Client: My target is the nucleoid-associated protein Rcas_2292 from Roseiflexus castenholzii: MNPRQLEQMARQMQKEMMRIQEELANATVEGTAGSYITVTMNGHREIKSIKIAPEVVDPDDIETLQDLIVAAITDASKKAQELAEQRLGPLAGGMKLPGF

The starting design is a 92-residue minibinder: PLEDFEDQLKIVKEEDDPAEIGRRFREKYGEEGDKALSLFLYQLVNGYLGAEAIENEDDPEKREKYRKKYGEFKERKEELEKALRKFVEVFQ

Co-folded model of the target and the binder:
């Protein structure tokens, strides 16, 4: 591959990676802890919202609420990573770029 | 970020097979291995193209702006090119 062809391929790779980054920024997943907590996250693992059921808000038991929030965020984060892997893998033409 | 890039580039220089590179990133970074590789590739592509921009820009003001941003990559362009070539054929 000559230098001009390499530059063209690098620009194509850059353009595709930028497109995928924008796609992941706009796509959302939901992580949950039972019916109590719902965390909405995009493909970059940016939290967009947290929904907390009132019945788990107990001033005398903050530790349970904290644990449920952590669980919901962990679930959302896993789903966001799977989304990124799904969008990058097929586009690489045999090269796997998971984790975007 | 620059310190991680050097370590990552060293892995890429030592391996000819992108699959082996991926495995070593997973070994070094664990669950973040695939993300680290993706970020490395993004930096590599931008660095290579930035180095090209310095060489090809006719406007002295724009060239100096690119040199400030990508100057370190320009001095290493051959190294970046060799690394990029290992991934280009599997990107398509």

How does it sit on the target?

Consultant: Its third and fourth helices lie against a methionine-rich target helix. Binder Y42, V45 and L49 cover the target's stretch from A10 to M17, and binder N46 hydrogen-bonds to target Q14. Binder Y48, L84 and V88 gather around target L6, while binder L41, F87, V90 and F91 meet M95 in a target loop. These structures and the binding effects that follow may be plausible, but all are computed, not measured. Each candidate is compared with the parent, the best design so far.

Client: Does L49->Y + V88->Y make this a better binder?

Consultant: No, it is predicted to be worse. In the parent, L49 rests on target A10, R11 and Q14, and V88 on target M1, L6 and M9. The candidate has no reliable pose. Tyrosine may be too bulky at either site, but the two effects cannot be separated.

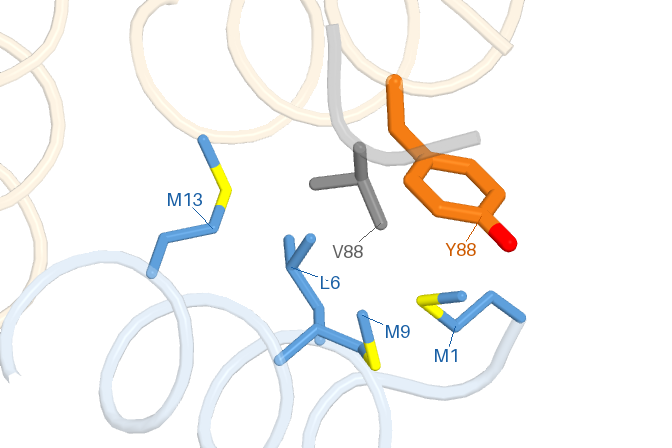
V88->Y overlaid on the parent's pose, with the old side chain gray, the new one orange and target M1, L6, M9 and M13 blue. Each close-up shows one of several predicted models, with close polar atoms joined by dashes; a bond that most other predictions lack is treated as absent in the text.

Client: Does R85->Y + V90->L gain or lose affinity?

Consultant: It loses predicted affinity. Binder R85 hydrogen-bonds to the backbone of target M1 and touches target L6, while binder V90 meets target M95. Losing that hydrogen bond could matter, though the candidate's placement is too uncertain to tell.

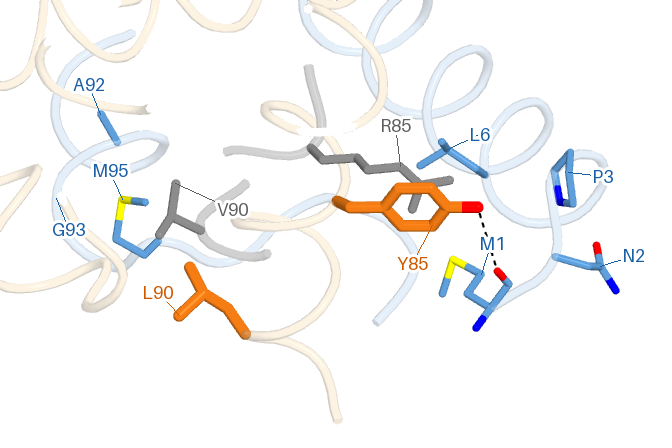
R85->Y + V90->L with target M1, L6 and M95.

Client: Is S38->F predicted to bind more strongly?

Consultant: Yes, it appears to bind far more strongly, and it becomes the parent. The serine only grazes target L88, whereas phenylalanine reaches target M17, I20, Q21, L88 and L91. The ring probably fills a largely hydrophobic space between two target helices. Elsewhere, binder E31 gains a backbone hydrogen bond to target Q81, and binder F91 leaves target M95.

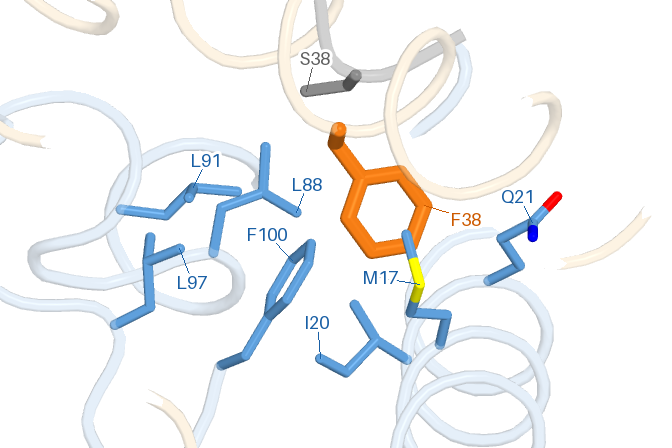
S38->F with target M17, I20, Q21, L88 and L91.

Client: How would binding shift with L84->W?

Consultant: It is predicted to weaken sharply. Binder L84 fits against target L6 and M13, and with tryptophan no dependable pose emerges. The large indole may crowd a spot that leucine already fills.

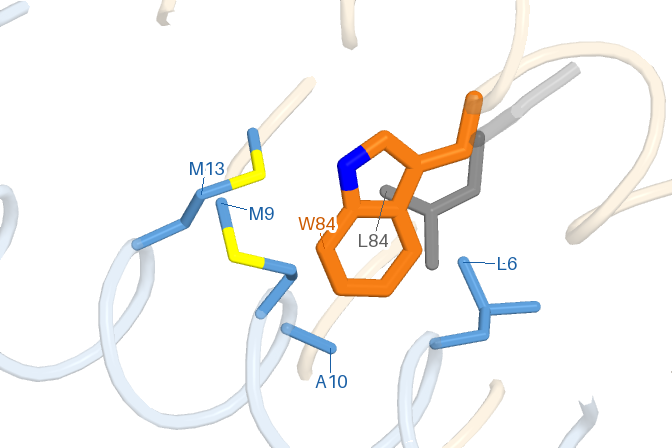
L84->W overlaid on the parent's pose, with target L6, M9, A10 and M13.

Client: What happens when the binder carries R26->K?

Consultant: Predicted binding stays about level, so the parent stands. Binder R26 makes a salt bridge with target E85 and a hydrogen bond to the backbone of target A92. Lysine holds neither, and binder E31 loses its bond to target Q81. However, binder D34 no longer sits near the like charge of target E85, which may offset those losses.

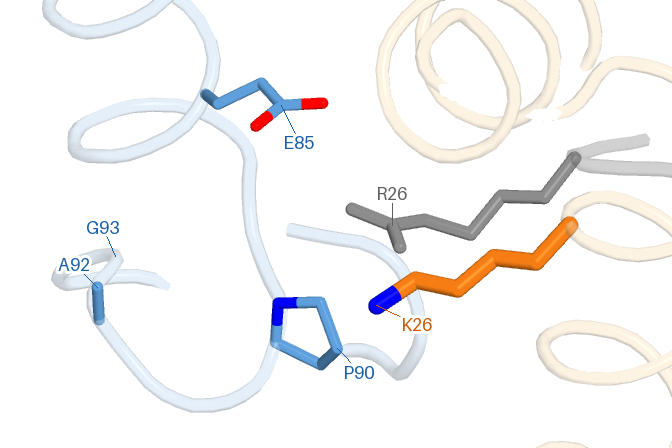
R26->K with target E85, P90, A92 and G93.

Client: Does E31->K + F91->W improve the binder?

Consultant: Yes, in the predictions it does, and both mutations carry forward. Binder F91 touches target M9, Q12, M13, E16 and F100. Tryptophan settles on target M13, E16 and M17 and hydrogen-bonds to E16, something a phenyl ring cannot do. Binder K31 still touches target Q81 but lacks the backbone bond, and binder V45 picks up target M17. Tryptophan offers a plausible explanation, though neither mutation appears alone.

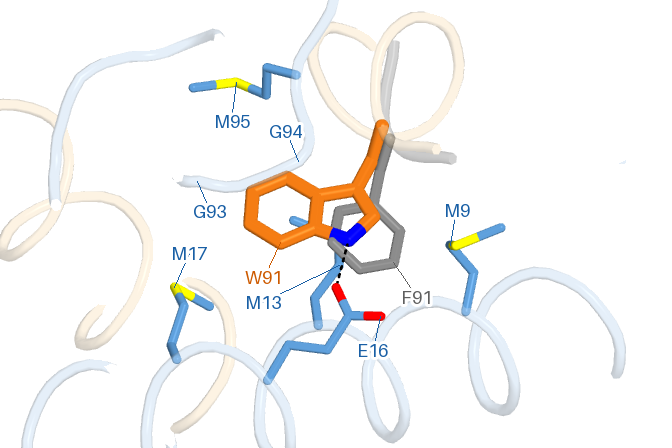
F91->W with target M9, M13, E16 and M17.

Client: Is affinity gained or lost with R23->S + W91->V?

Consultant: Modelled affinity falls. Binder position 23 has no lasting target contact either way. Valine at 91 gives up target M13, E16 and M17, hydrogen bond included, and merely brushes target L97 and P98. Binder V45 and V90 also lose target M17 and M95, respectively. This suggests that valine is too short to replace the ring.

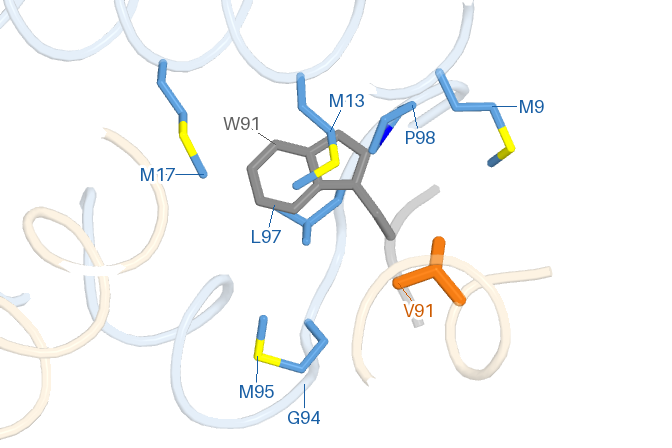
W91->V with target M13, M17, L97 and P98.

Client: Is G22->P + L41->R expected to bind more tightly?

Consultant: No, far more weakly, by prediction. Binder G22 has no stable contact, and proline only skims target A92 and G93. Binder L41 lightly touches target M17 and M95, while arginine lies against M17. Binder W91 also loses its hold on target E16. Proline may distort the binder's second helix, and a charge among methionines may be costly.

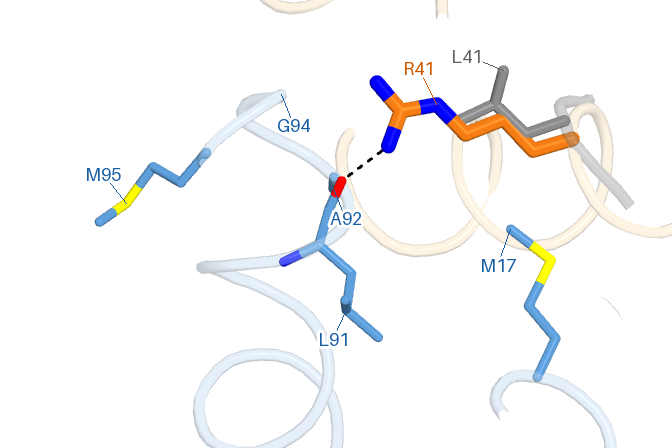
L41->R with target M17, L91 and M95.

Client: How would D34->F + F38->M shift binding?

Consultant: It would likely weaken a great deal, according to the predictions. Binder position 34 trades target G89 for L88, A92 and F100. Methionine at 38 touches target L88, L91 and M95 but abandons M17, I20 and Q21. The new hydrophobic contacts apparently cannot replace a ring spanning both target helices, although either mutation could contribute.

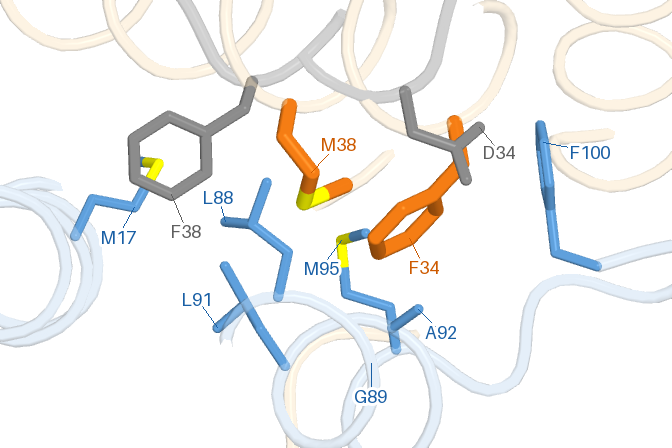
D34->F + F38->M with target M17, L88, L91, A92, M95 and F100.

Client: What happens to binding with Y42->A + N46->M?

Consultant: It is predicted to deteriorate badly. Binder Y42 covers target M17, M18 and Q21, and binder N46 hydrogen-bonds to target Q14. The candidate cannot be placed with confidence, but alanine removes the ring and methionine removes the amide, so both interactions are presumably lost.

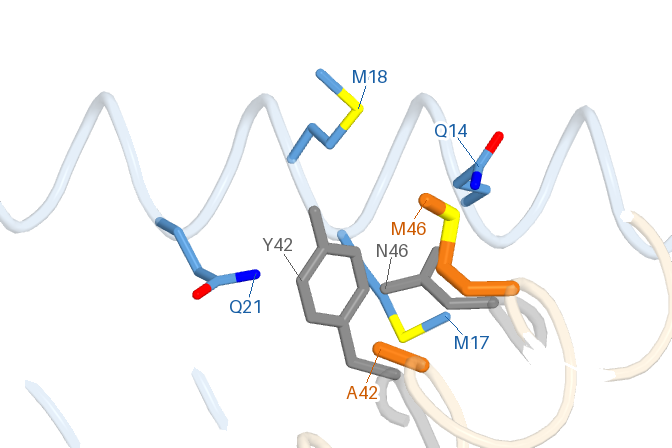
Y42->A + N46->M overlaid on the parent's pose, with target Q14, M17, M18 and Q21.

Client: Does E32->D + L41->V make a better binder?

Consultant: No, it is predicted to be much the same, and the parent stays. The shorter aspartate loses binder E32's salt bridge with target R45. Valine sits more firmly on target M17 than leucine does, while binder V45 loses that residue and binder K31 loses target Q81. The contacts do not clearly explain why these losses cost so little.

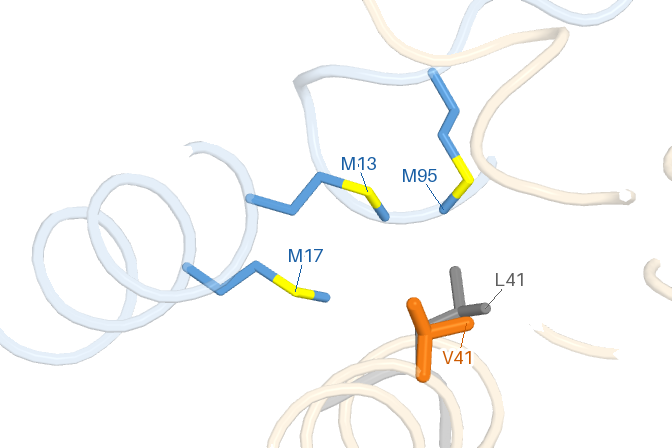
L41->V with target M13, M17 and M95.

Client: Does A19->G + K31->E gain or lose affinity?

Consultant: Neither; computed affinity is roughly conserved, and neither mutation is kept. Binder A19 has no persistent contact, and glycine scarcely reaches target P98. Binder K31 rests on target Q81, whereas glutamate only grazes target Q81 and E85. Tolerating this reversal suggests that W91 matters more than K31 in their earlier joint gain.

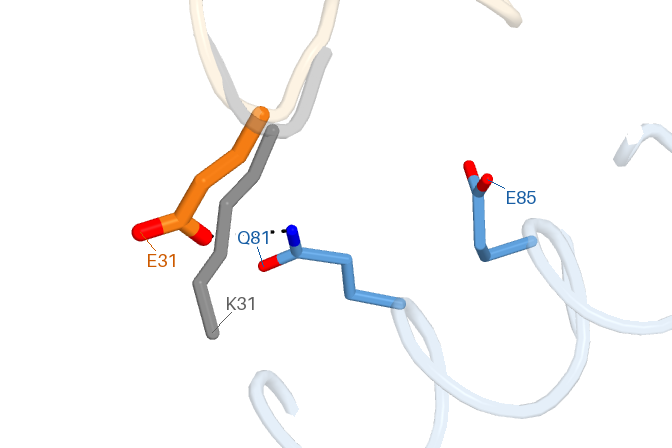
K31->E with target Q81 and E85.

Client: Is L49->G predicted to bind more strongly?

Consultant: No, it appears to bind much more weakly. Binder L49 lies across target A10, R11 and Q14, and the glycine candidate has no trustworthy pose. Glycine offers no side chain to cover that patch and may also loosen the binder's third helix.

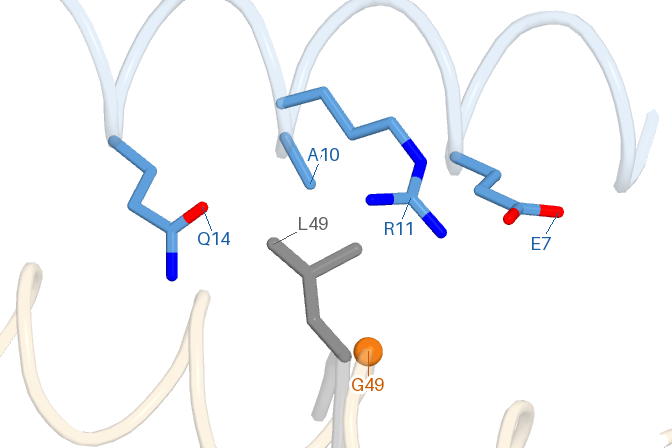
L49->G overlaid on the parent's pose, with target E7, A10, R11 and Q14.

Client: How would binding move with F38->T + V90->E?

Consultant: It is expected to drop steeply. Threonine touches target L88 and A92 and hydrogen-bonds to the L88 backbone, but loses the ring's reach to target M17, I20 and Q21. Glutamate at 90 keeps little of valine's contact with target M95, and binder E32 loses its salt bridge with target R45. Both mutations put polar groups against greasy surfaces, a likely cause.

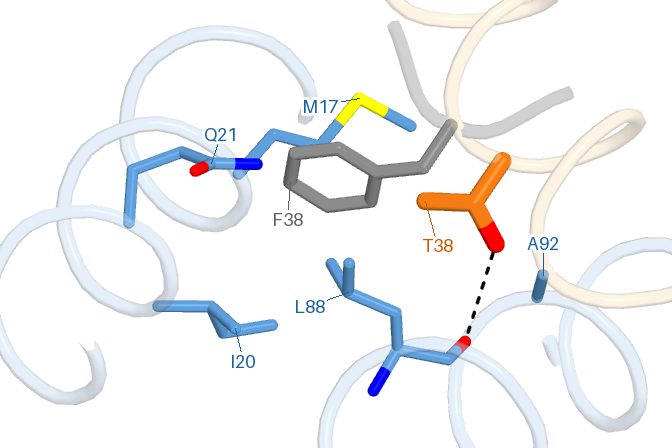
F38->T with target M17, I20, Q21, L88 and A92.

Client: What does V90->H do to binding?

Consultant: Modelled binding holds about level, so valine stays. Binder V90 leans on target M95, whereas H90 makes a backbone-to-backbone hydrogen bond with target L97. One interaction may compensate for the other along this loop.

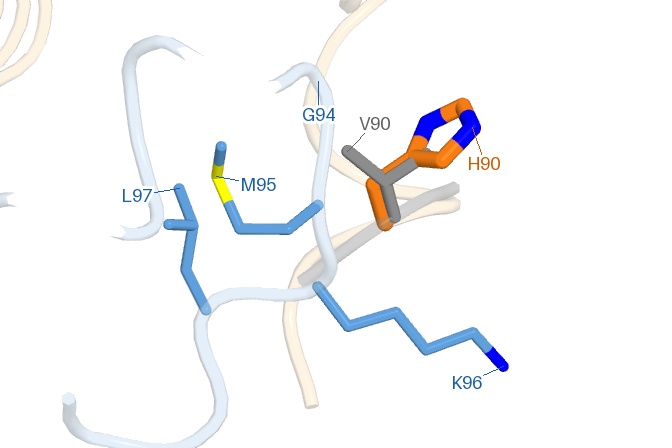
V90->H with target G94, M95, K96 and L97.

Client: Does G22->A + K35->R make the binder better?

Consultant: Yes, it is predicted to, and both are kept. Alanine reaches target F100, where glycine has no steady partner, and may also stabilize its own helix. Arginine keeps lysine's contact with target L88 and adds a hydrogen bond to the backbone of target G43, while binder K31 gains a backbone bond to target Q81. These gains seem to outweigh the like charges brought together, binder R35 near target R45 and binder D34 near target E85. Neither mutation can take sole credit.

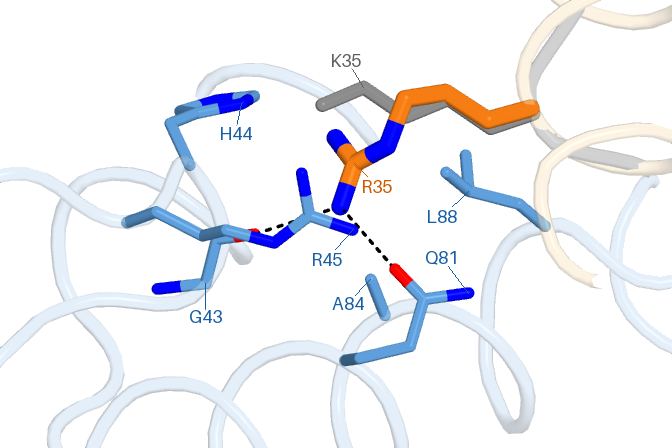
K35->R with target G43, R45, Q81 and L88.

Client: Which design is best overall?

Consultant: That candidate, which carries G22->A + E31->K + K35->R + S38->F + F91->W. It has a confidently modelled interface and is predicted to bind far better than the start: PLEDFEDQLKIVKEEDDPAEIARRFREKYGKEGDRALFLFLYQLVNGYLGAEAIENEDDPEKREKYRKKYGEFKERKEELEKALRKFVEVWQ

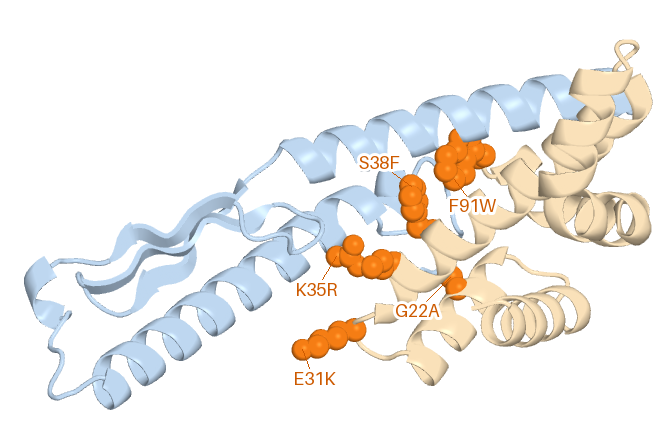
The final complex, with the target pale blue, the binder pale orange and side chains that differ from the start as orange spheres.

Client: What does this target want from a binder?

Consultant: The predictions favor well-fitted hydrophobic coverage of its helices. The clearest case is phenylalanine at binder position 38, joining target M17, I20 and Q21 to L88. They also favor tryptophan at binder 91, against target M13, E16 and M17, and leucines at binder 49 and 84. Paired mutations give less direct support for keeping binder Y42, N46, R85 and V88, and for alanine at 22 with arginine at 35. Binder positions 26, 31 and 32 appear more tolerant, as do valine at 41 and histidine at 90.

On the binder, the predictions argue against stripping the side chain from 49 or putting tryptophan at 84. Candidates lacking the ring at 38, 42 or 91 also fare worse, as do those placing a charge at 41 or 90 beside the target's methionines, or proline at 22, though most of that evidence comes from pairs. Polar contacts appear most useful when they add to the hydrophobic packing and leave it intact.